The target was a SurA N-terminal domain-containing protein.

Target sequence: MKIIKIIFSFILISITQVSTQEFRPLVTINNRIITNYDLLLEIKTLEFLNDVKINDKQQPIILQQMINEKIKEIELKNYKLSVSDALIVKKLNLSLQKKNKLITKDIKDNIKNKIILQDKWNKLINLKYSQQLYVNTDEINQMIKSKNLKEKDREKIISIEKNKKLNIYSKTFFNQIKVKYLIKYL

Starting minibinder sequence: MSKRERLKEEFREKLEDIKENGDDASEIAALKDVFEDMQDDINGDDDEDEEDVIAVYQEMMNELMSK

Co-folded model of the target and the binder:
């Protein structure tokens, strides 16, 4: 009975994108919820940002990304991190650059929330892994030599390497904390 | 009054408290906020209350979407 309900709920996620927008809770993460309306908004947001159409086969992947984002959102409540308004405006304007379609308020707000989430998460990773994120002179010198790069690009190379390390430790920390969260497909 | 009816009335009371300054564009967000507040109030030992609050949330959203 419960196994059948879980499988049926996963199938319904795919089916409800075709139907009349009947409201359906999809997933809980602890005491938080993702609904089919949240998924629809996310799909429309991604279609807007990437100028693509998203088919039904991509929806389970998008739902998993939303679950991961919700986990990060809940985890970040344990920390007092802030995002500057100027940064939000700058990144929002970059996301809207060269778009031919009018943006709706709900898509715009969703993009703002994604910008805030990503900035806070990166700040948290910088806070927790500051020593591991340091790119020392020897490391950069070895990269310039071994990859035949130009010395004049040193600061750009440092930035690229720091971003690579940031991505690695973001995944490391996420994998450590995700076990704390109870995910229930409805 | 049944358990489901008590939960639905509590849901409506919390919704009214949040909506004092809201407009129609914020009502979907307000319903979700009430759901999460009610879920935070549930003792972790009561799975039936969790399911009932989810069901009330679904009922309240379906009523909103039908109007």
């Amino acid at each position: 009975m419960k196994i059948i309900k879980i499988i049926f709920s996963f199938i319904l996620i795919s089916i409800t994108q075709v139907s009349t927008q009947e409201f359906r809770p999809l997933v809980t993460i602890n005491n938080r919820i993702i609904t089919n309306y949240d998924l629809l908004l996310e799909i429309k947001t991604l279609e807007f940002l990437n100028d693509v159409k998203i088919n039904d086969k991509q929806q389970p992947i998008i739902l998993q990304q939303m679950i991961n984002e919700k986990i990060k959102e809940i985890e970040l409540k344990n920390y007092k991190l802030s995002v500057s308004d100027a940064l939000i405006v700058k990144k929002l304007n970059l996301s809207l650059q060269k778009k031919n379609k009018l943006i709706t308020k709900d898509i715009k707000d969703n993009i703002k929330n994604k910008i805030i989430l990503q900035d806070k998460w990166n700040k948290l990773i910088n806070l927790k892994y500051s020593q591991q994120l340091y790119v020392n002179t020897d490391e950069i010198n070895q990269m310039i030599k071994s990859k035949n790069l130009k010395e004049k690009d040193r600061e750009k190379i440092i930035s690229i390497e720091k971003n690579k390390k940031l991505n690695i430790y973001s995944k490391t920390f996420f994998n450590q904390i995700k076990v704390k969260y109870l995910i229930k497909y409805l | 009054m049944s358990k489901r009816e008590r939960l639905k009335e509590e849901f409506r009371e919390k919704l009214e408290d949040i909506k004092e300054n809201g407009d129609d564009a914020s009502e979907i967000a307000a319903l979700k906020d009430v759901f999460e507040d009610m879920q935070d109030d549930i003792n972790g030992d009561d799975d039936e209350d969790e399911e009932d609050v989810i069901a009330v949330y679904q009922e309240m959203m379906n009523e909103l979407m039908s109007k």

All the structures and binding outcomes described here were computed, and none was measured.

## Design 1: position 22

The first substitution was G to D at position 22, in a binder loop that made no steady contact with the target. With it, the predicted hold of the binder was about the same. The aspartate found no partner on the target either, which probably explains why its charge mattered little. The starting sequence remained the best design so far.

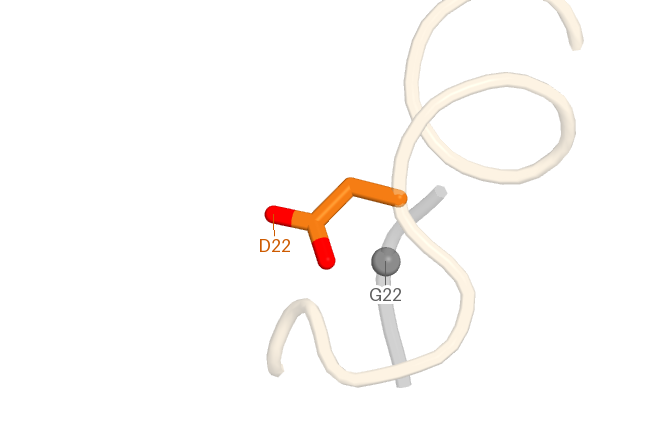
G to D at position 22, with the old side chain gray and the new one orange; target residues, blue in the close-ups, are too distant to appear here. These views use one predicted model apiece and draw its polar contacts as dashes; the text goes by what most predictions agree on, which may be fewer bonds.

## Design 2: positions 39 and 62

This design combined Q to L at position 39, in helix 2, with N to I at position 62, in helix 3. The glutamine had rested against target N31, while the asparagine only grazed target E22 and F23. There was reason to expect neither stronger nor weaker binding.

Leucine kept the contact with N31, and isoleucine had no lasting partner. Elsewhere, binder E36 gained a hydrogen bond to the backbone of target I33, and binder D47 a salt bridge with target K184. These additions brought no evident benefit, and neither substitution was kept.

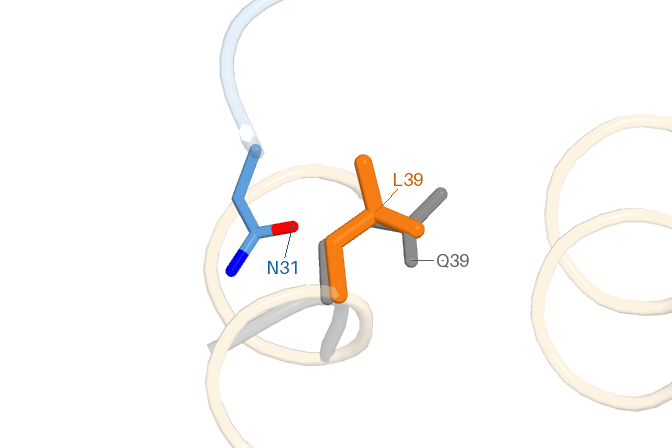
Q to L at position 39, beside target N31.

## Design 3: positions 36 and 40

The binder was changed by E to R at position 36 and D to E at position 40. Both original helix 2 residues had formed salt bridges with target R32, and D40 had also hydrogen-bonded to target N31. What followed for predicted binding was severe impairment.

The binder could no longer be placed on the target with confidence. Putting a positive charge opposite the target's arginine was a plausible cause, although the longer acid at position 40 may have contributed. The pair was discarded.

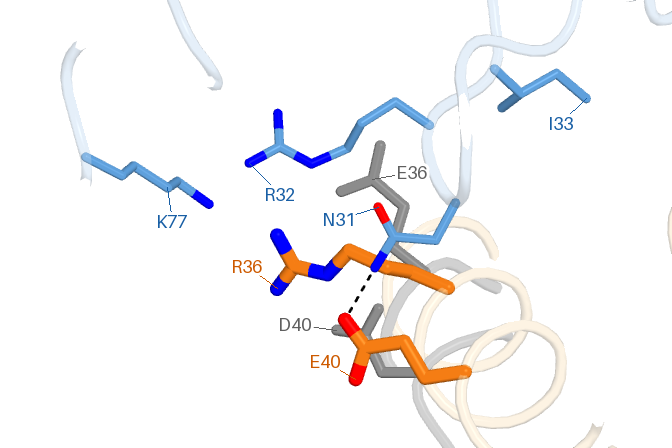
E to R at position 36 and D to E at position 40, with target N31, R32, I33 and K77.

## Design 4: position 39

Q to K at position 39 replaced the glutamine lying against target N31. With this substitution, the modelled hold was essentially unchanged.

The lysine touched target T28 and N31 and hydrogen-bonded to the backbone of target N30. Binder E36 and D40 made new contacts with N31, but binder K32 lost its hydrogen bond to target I33. Gains and losses may have cancelled, and the glutamine stayed.

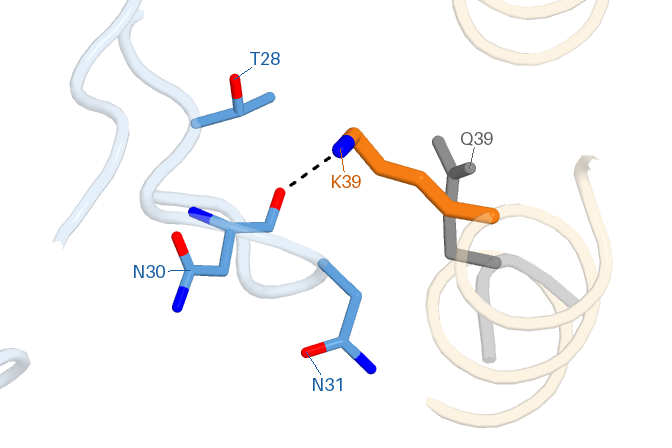
Q to K at position 39, with target T28, N30 and N31.

## Design 5: positions 32, 36 and 40

Helix 2 received K to L at position 32, E to D at position 36 and D to S at position 40. Binder K32 had lain against target I33, hydrogen-bonded to its backbone and formed a salt bridge with target D38. The acids had paired with target R32. There was reason to expect much weaker binding.

No reliable bound arrangement emerged. Leucine and serine carry no charge, and aspartate has less reach than glutamate, so any of the substitutions could have disrupted charge pairing. None was retained.

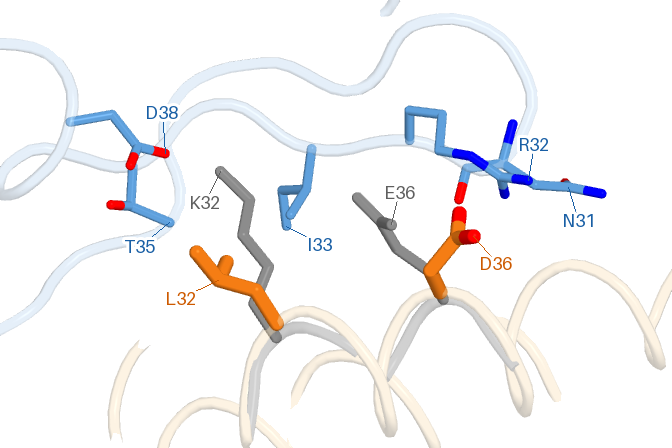
K to L at position 32 and E to D at position 36, laid onto the earlier pose near target N31, R32, I33, T35 and D38.

## Design 6: positions 36, 39 and 40

The binder was changed by E to W at position 36, Q to V at position 39 and D to E at position 40, in the patch that met target N31 and R32. The computed result was a large impairment of binding.

The pose was too uncertain to interpret. Tryptophan could not replace the glutamate's charge, and valine tends to suit helices poorly, but the effects could not be separated. The design was set aside.

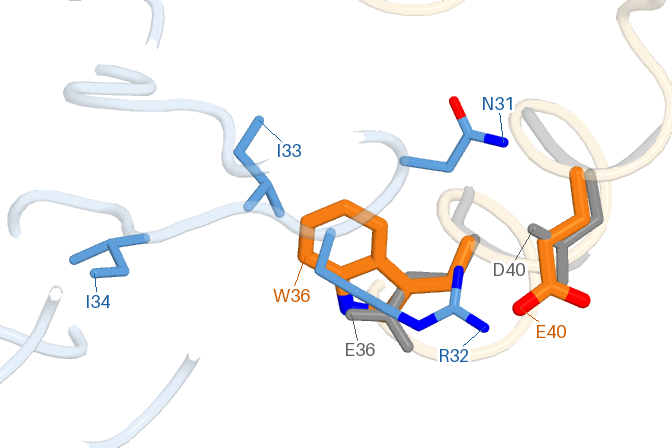
E to W at position 36 and D to E at position 40, superimposed on the earlier pose with target N31, R32, I33 and I34.

## Design 7: position 32

K to M at position 32 changed only the lysine that contacted target I33 and D38. With it, the predicted hold loosened sharply, and no dependable pose remained.

Methionine is long and flexible like lysine but has no charged tip. The likeliest reading was that this position needed a positive charge facing target D38, even with the positive target K70 nearby. The lysine was kept.

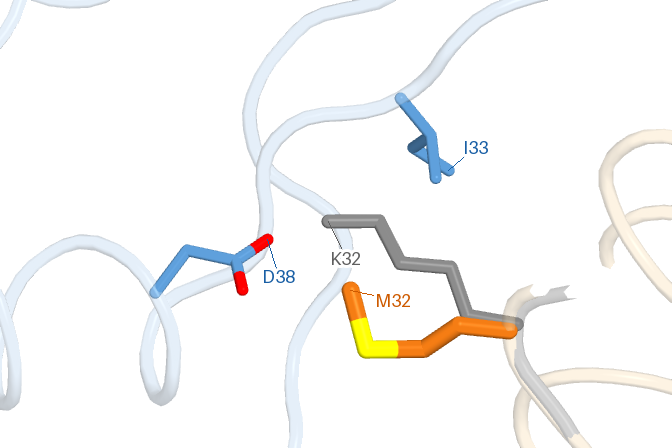
K to M at position 32, laid onto the earlier pose beside target I33 and D38.

## Design 8: positions 32 and 35

K to N at position 32 came with F to Y at position 35. Both original side chains had leaned on target I33 from helix 2, and the lysine had also paired with target D38. There was reason to expect far weaker binding.

The complex could not be modelled with confidence. Judging from design 7, losing the lysine could have been enough, so little could be learned about the tyrosine. Both were dropped.

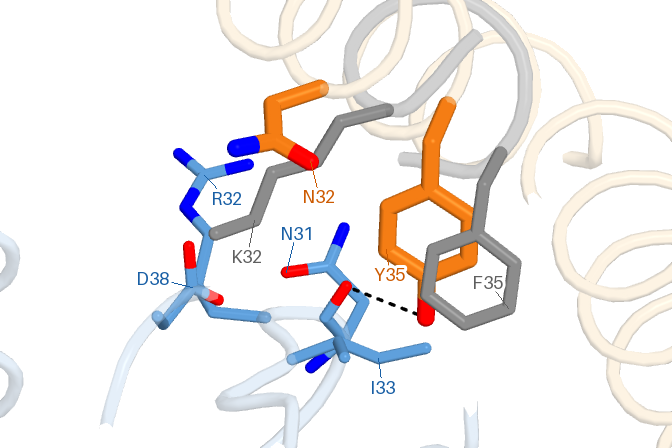
K to N at position 32 and F to Y at position 35, with target N31, R32, I33 and D38.

## Design 9: positions 35 and 40

The binder was changed by F to V at position 35 and D to L at position 40. The phenylalanine had touched target I33, and the aspartate had bonded with target N31 and R32. What followed for predicted binding was no clear net effect.

Valine still reached I33, and leucine lay against N31 without the aspartate's polar bonds. Binder E36 added backbone hydrogen bonds with target N31 and I33, and binder Y57 met target P25. These may have compensated, and neither the ring at 35 nor the acid at 40 seemed indispensable. The starting sequence was still the best design so far.

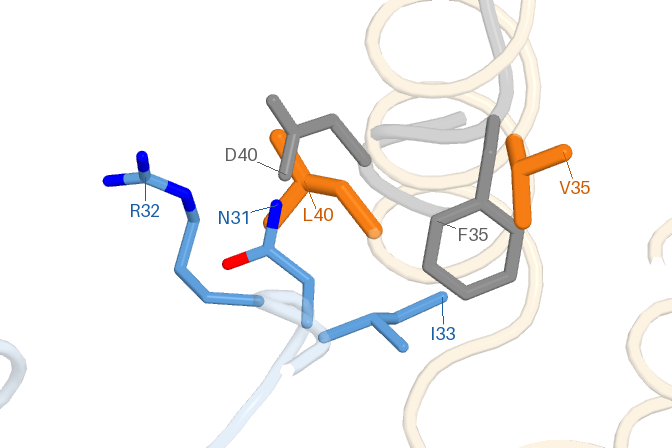
F to V at position 35 and D to L at position 40, with target N31, R32 and I33.

## Design 10: position 36

E to W at position 36 was made alone, replacing the glutamate that lay along target R32 and paired with its charge. With this substitution, the computed hold became far looser, and the binder had no trustworthy placement.

The lost salt bridge, the added bulk or both could have been responsible. Read beside design 9, this suggested that binder E36 mattered more than binder D40. The glutamate stayed.

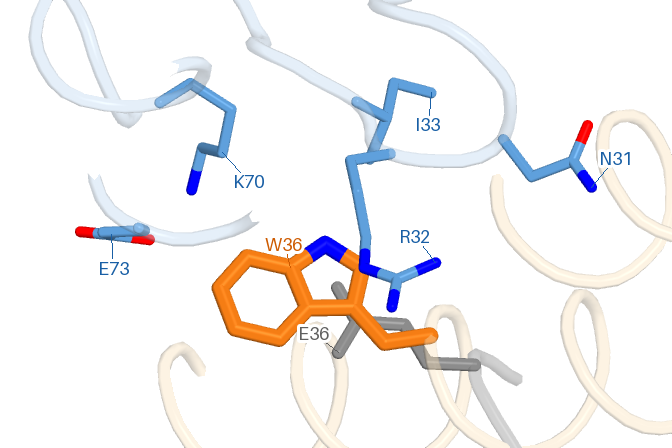
E to W at position 36, with target N31, R32, I33, K70 and E73.

## Design 11: positions 57 and 62

Helix 3 received Y to H at position 57 and N to F at position 62. The tyrosine had nestled against target F23, I33 and T35, whereas the asparagine only brushed target E22 and F23. There was reason to expect much weaker binding.

No convincing pose was found. The smaller, more polar histidine may have covered the tyrosine's largely hydrophobic patch poorly, though crowding by the phenylalanine could not be excluded. Neither was carried forward.

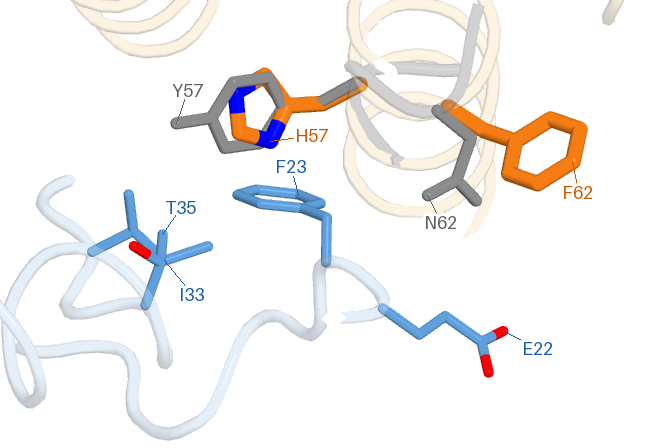
Y to H at position 57 and N to F at position 62, laid onto the earlier pose with target E22, F23, I33 and T35.

## Design 12: positions 32, 50 and 58

The binder was changed by K to R at position 32, E to I at position 50 and Q to A at position 58. The lysine had engaged target I33 and D38. In helix 3, the glutamate had paired with target K184, and the glutamine had touched target F23 and P25 while hydrogen-bonding to the F23 backbone. A large loss of predicted binding followed.

The new contacts could not be established. Arginine preserved the positive charge, so the helix 3 substitutions seemed likelier causes, but none was isolated. The design was discarded.

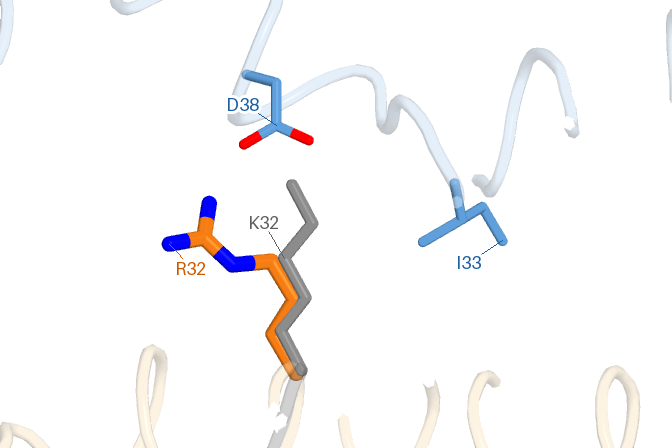
K to R at position 32, superimposed on the earlier pose beside target I33 and D38.

## Design 13: position 39

Q to M at position 39 again replaced the glutamine beside target N31. With it, the predicted hold tightened greatly, and this became the best design so far.

Methionine rested on N31 as glutamine had, while binder K32 lost its contacts with target I33 but kept its salt bridge to target D38. These contacts did not explain the gain. A flexible, unbranched, nonpolar side chain may have fitted especially well, since neither branched leucine (tested with another substitution) nor charged lysine had helped.

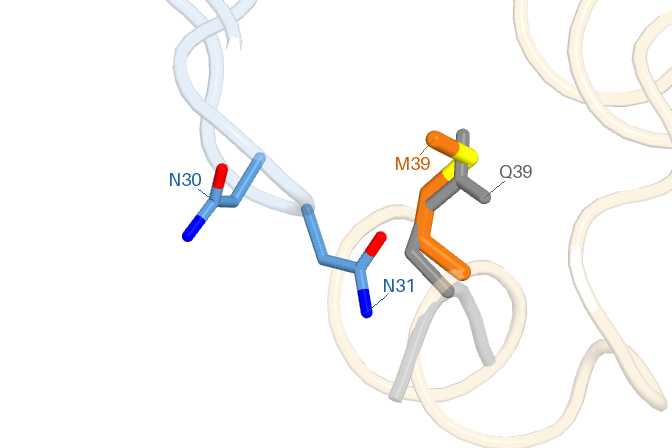
Q to M at position 39, with target N30 and N31.

## Design 14: positions 32 and 65

The binder carrying M39 received K to R at position 32 and M to L at position 65. The lysine had paired with target D38, and M65, near the end of helix 3, had touched target Y37. There was reason to expect stronger binding, and both substitutions joined the best design so far.

Binder R32 kept the salt bridge and hydrogen-bonded to the backbone of target I33, despite lying near target K70. Binder L65 reached target F23 as well as Y37. Binder N62 also settled against F23, while binder M61 left Y37. Arginine's broad hydrogen-bonding tip or fuller coverage of F23 could have supplied the benefit.

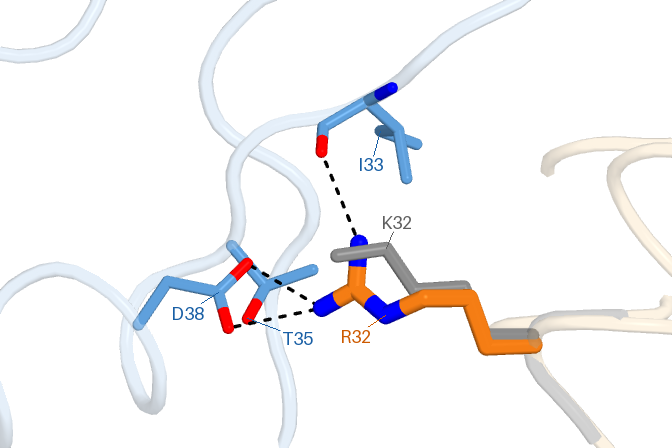
K to R at position 32, with the old binder laid onto the new pose near target I33, T35 and D38.

## Design 15: positions 28, 43 and 50

The binder was changed by I to L at position 28 in helix 2, N to D at position 43 in a loop, and E to R at position 50. Only the glutamate had made steady contact, through its salt bridge with target K184. What followed for predicted binding was enhancement, and all three were carried forward.

The arginine hydrogen-bonded to target N31 instead, while binder L28 and D43 had no steady partners. Binder M39 gained a backbone hydrogen bond with N31, binder I54 reached target T28, and binder N62 no longer packed against target F23. Closer engagement of N31 was a plausible reason, although indirect effects from positions 28 and 43 remained possible.

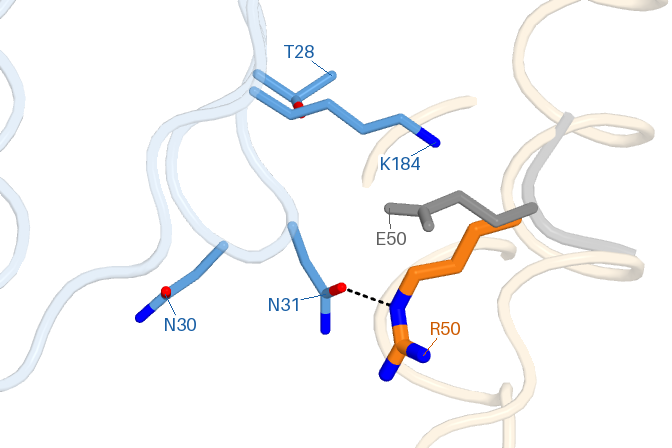
E to R at position 50, with target T28, N30, N31 and K184.

## Design 16: position 47

D to E at position 47 lengthened a helix 3 acid that had no lasting target contact. With it, the modelled hold stayed about the same.

The glutamate formed a salt bridge with target K184. Such pairs often add little when exposed to water, which may have been the case here. The substitution was not kept.

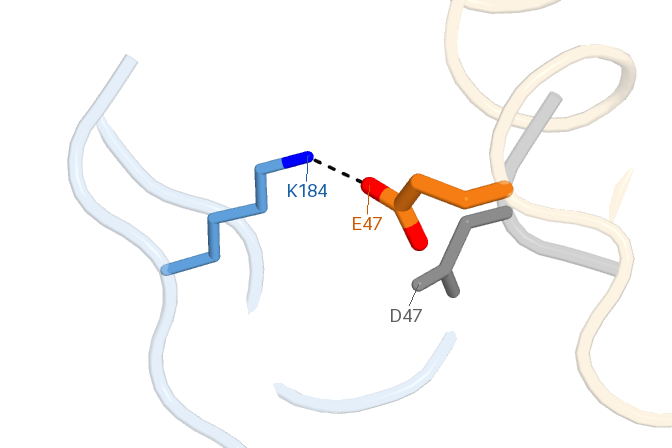
D to E at position 47, beside target K184.

## Design 17: position 54

I to V at position 54 shortened a helix 3 side chain that had touched target P25, T28 and L186. There was reason to expect neither stronger nor weaker binding.

Valine kept P25 and met target I33 in place of T28 and L186, apparently an even trade. The isoleucine stayed.

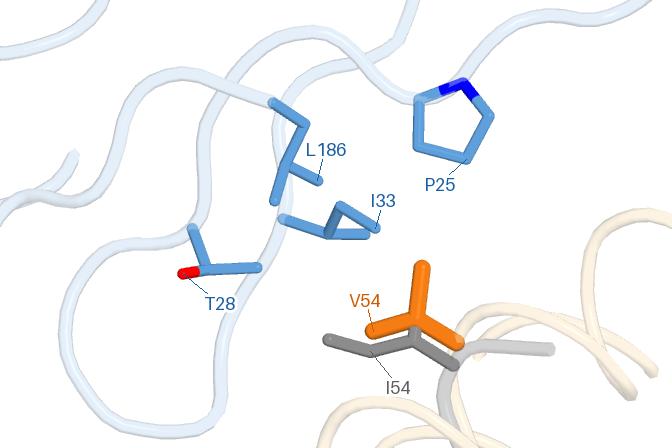
I to V at position 54, with target P25, T28, I33 and L186.

## The resulting binder

The best design overall was design 15, with a confidently modelled interface and far better predicted binding than the start. It carried I to L at position 28, K to R at 32, Q to M at 39, N to D at 43, E to R at 50 and M to L at 65.

Final sequence: MSKRERLKEEFREKLEDIKENGDDASELAALRDVFEDMMDDIDGDDDEDREDVIAVYQEMMNELLSK

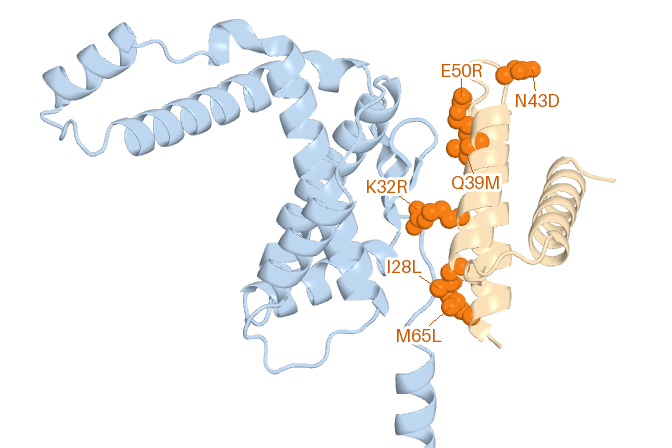
The whole final complex, with the target pale blue, the binder pale orange and the side chains that differ from the start as orange spheres.

On binder helix 2, the predictions favored complementary charges: lysine or arginine at position 32 facing target D38, and glutamate at 36 facing target R32. Methionine at 39, against target N31, was the only substitution to improve predicted binding by itself. Phenylalanine at 35 covered target I33 and aspartate at 40 bonded with target N31 and R32, although valine and leucine were tolerated together at those positions.

On helix 3, they favored broad coverage of the target's hydrophobic residues. That meant isoleucine or valine at 54 against target P25, tyrosine at 57 across target F23 and I33, methionine at 61 on F23, and leucine at 65 between F23 and target Y37. Glutamine at 58 and asparagine at 62 hydrogen-bonded to the F23 backbone, and arginine at 50 to target N31. Most of these preferences rested on combined substitutions or on contacts alone, so they were less certain.

The predictions argued most directly against removing the positive charge at binder position 32 or replacing the glutamate at 36 with a bulky, uncharged residue. They also suggested caution in shrinking binder Y57 or Q58. An added contact, such as the salt bridge to target K184, was not enough in itself to improve predicted binding.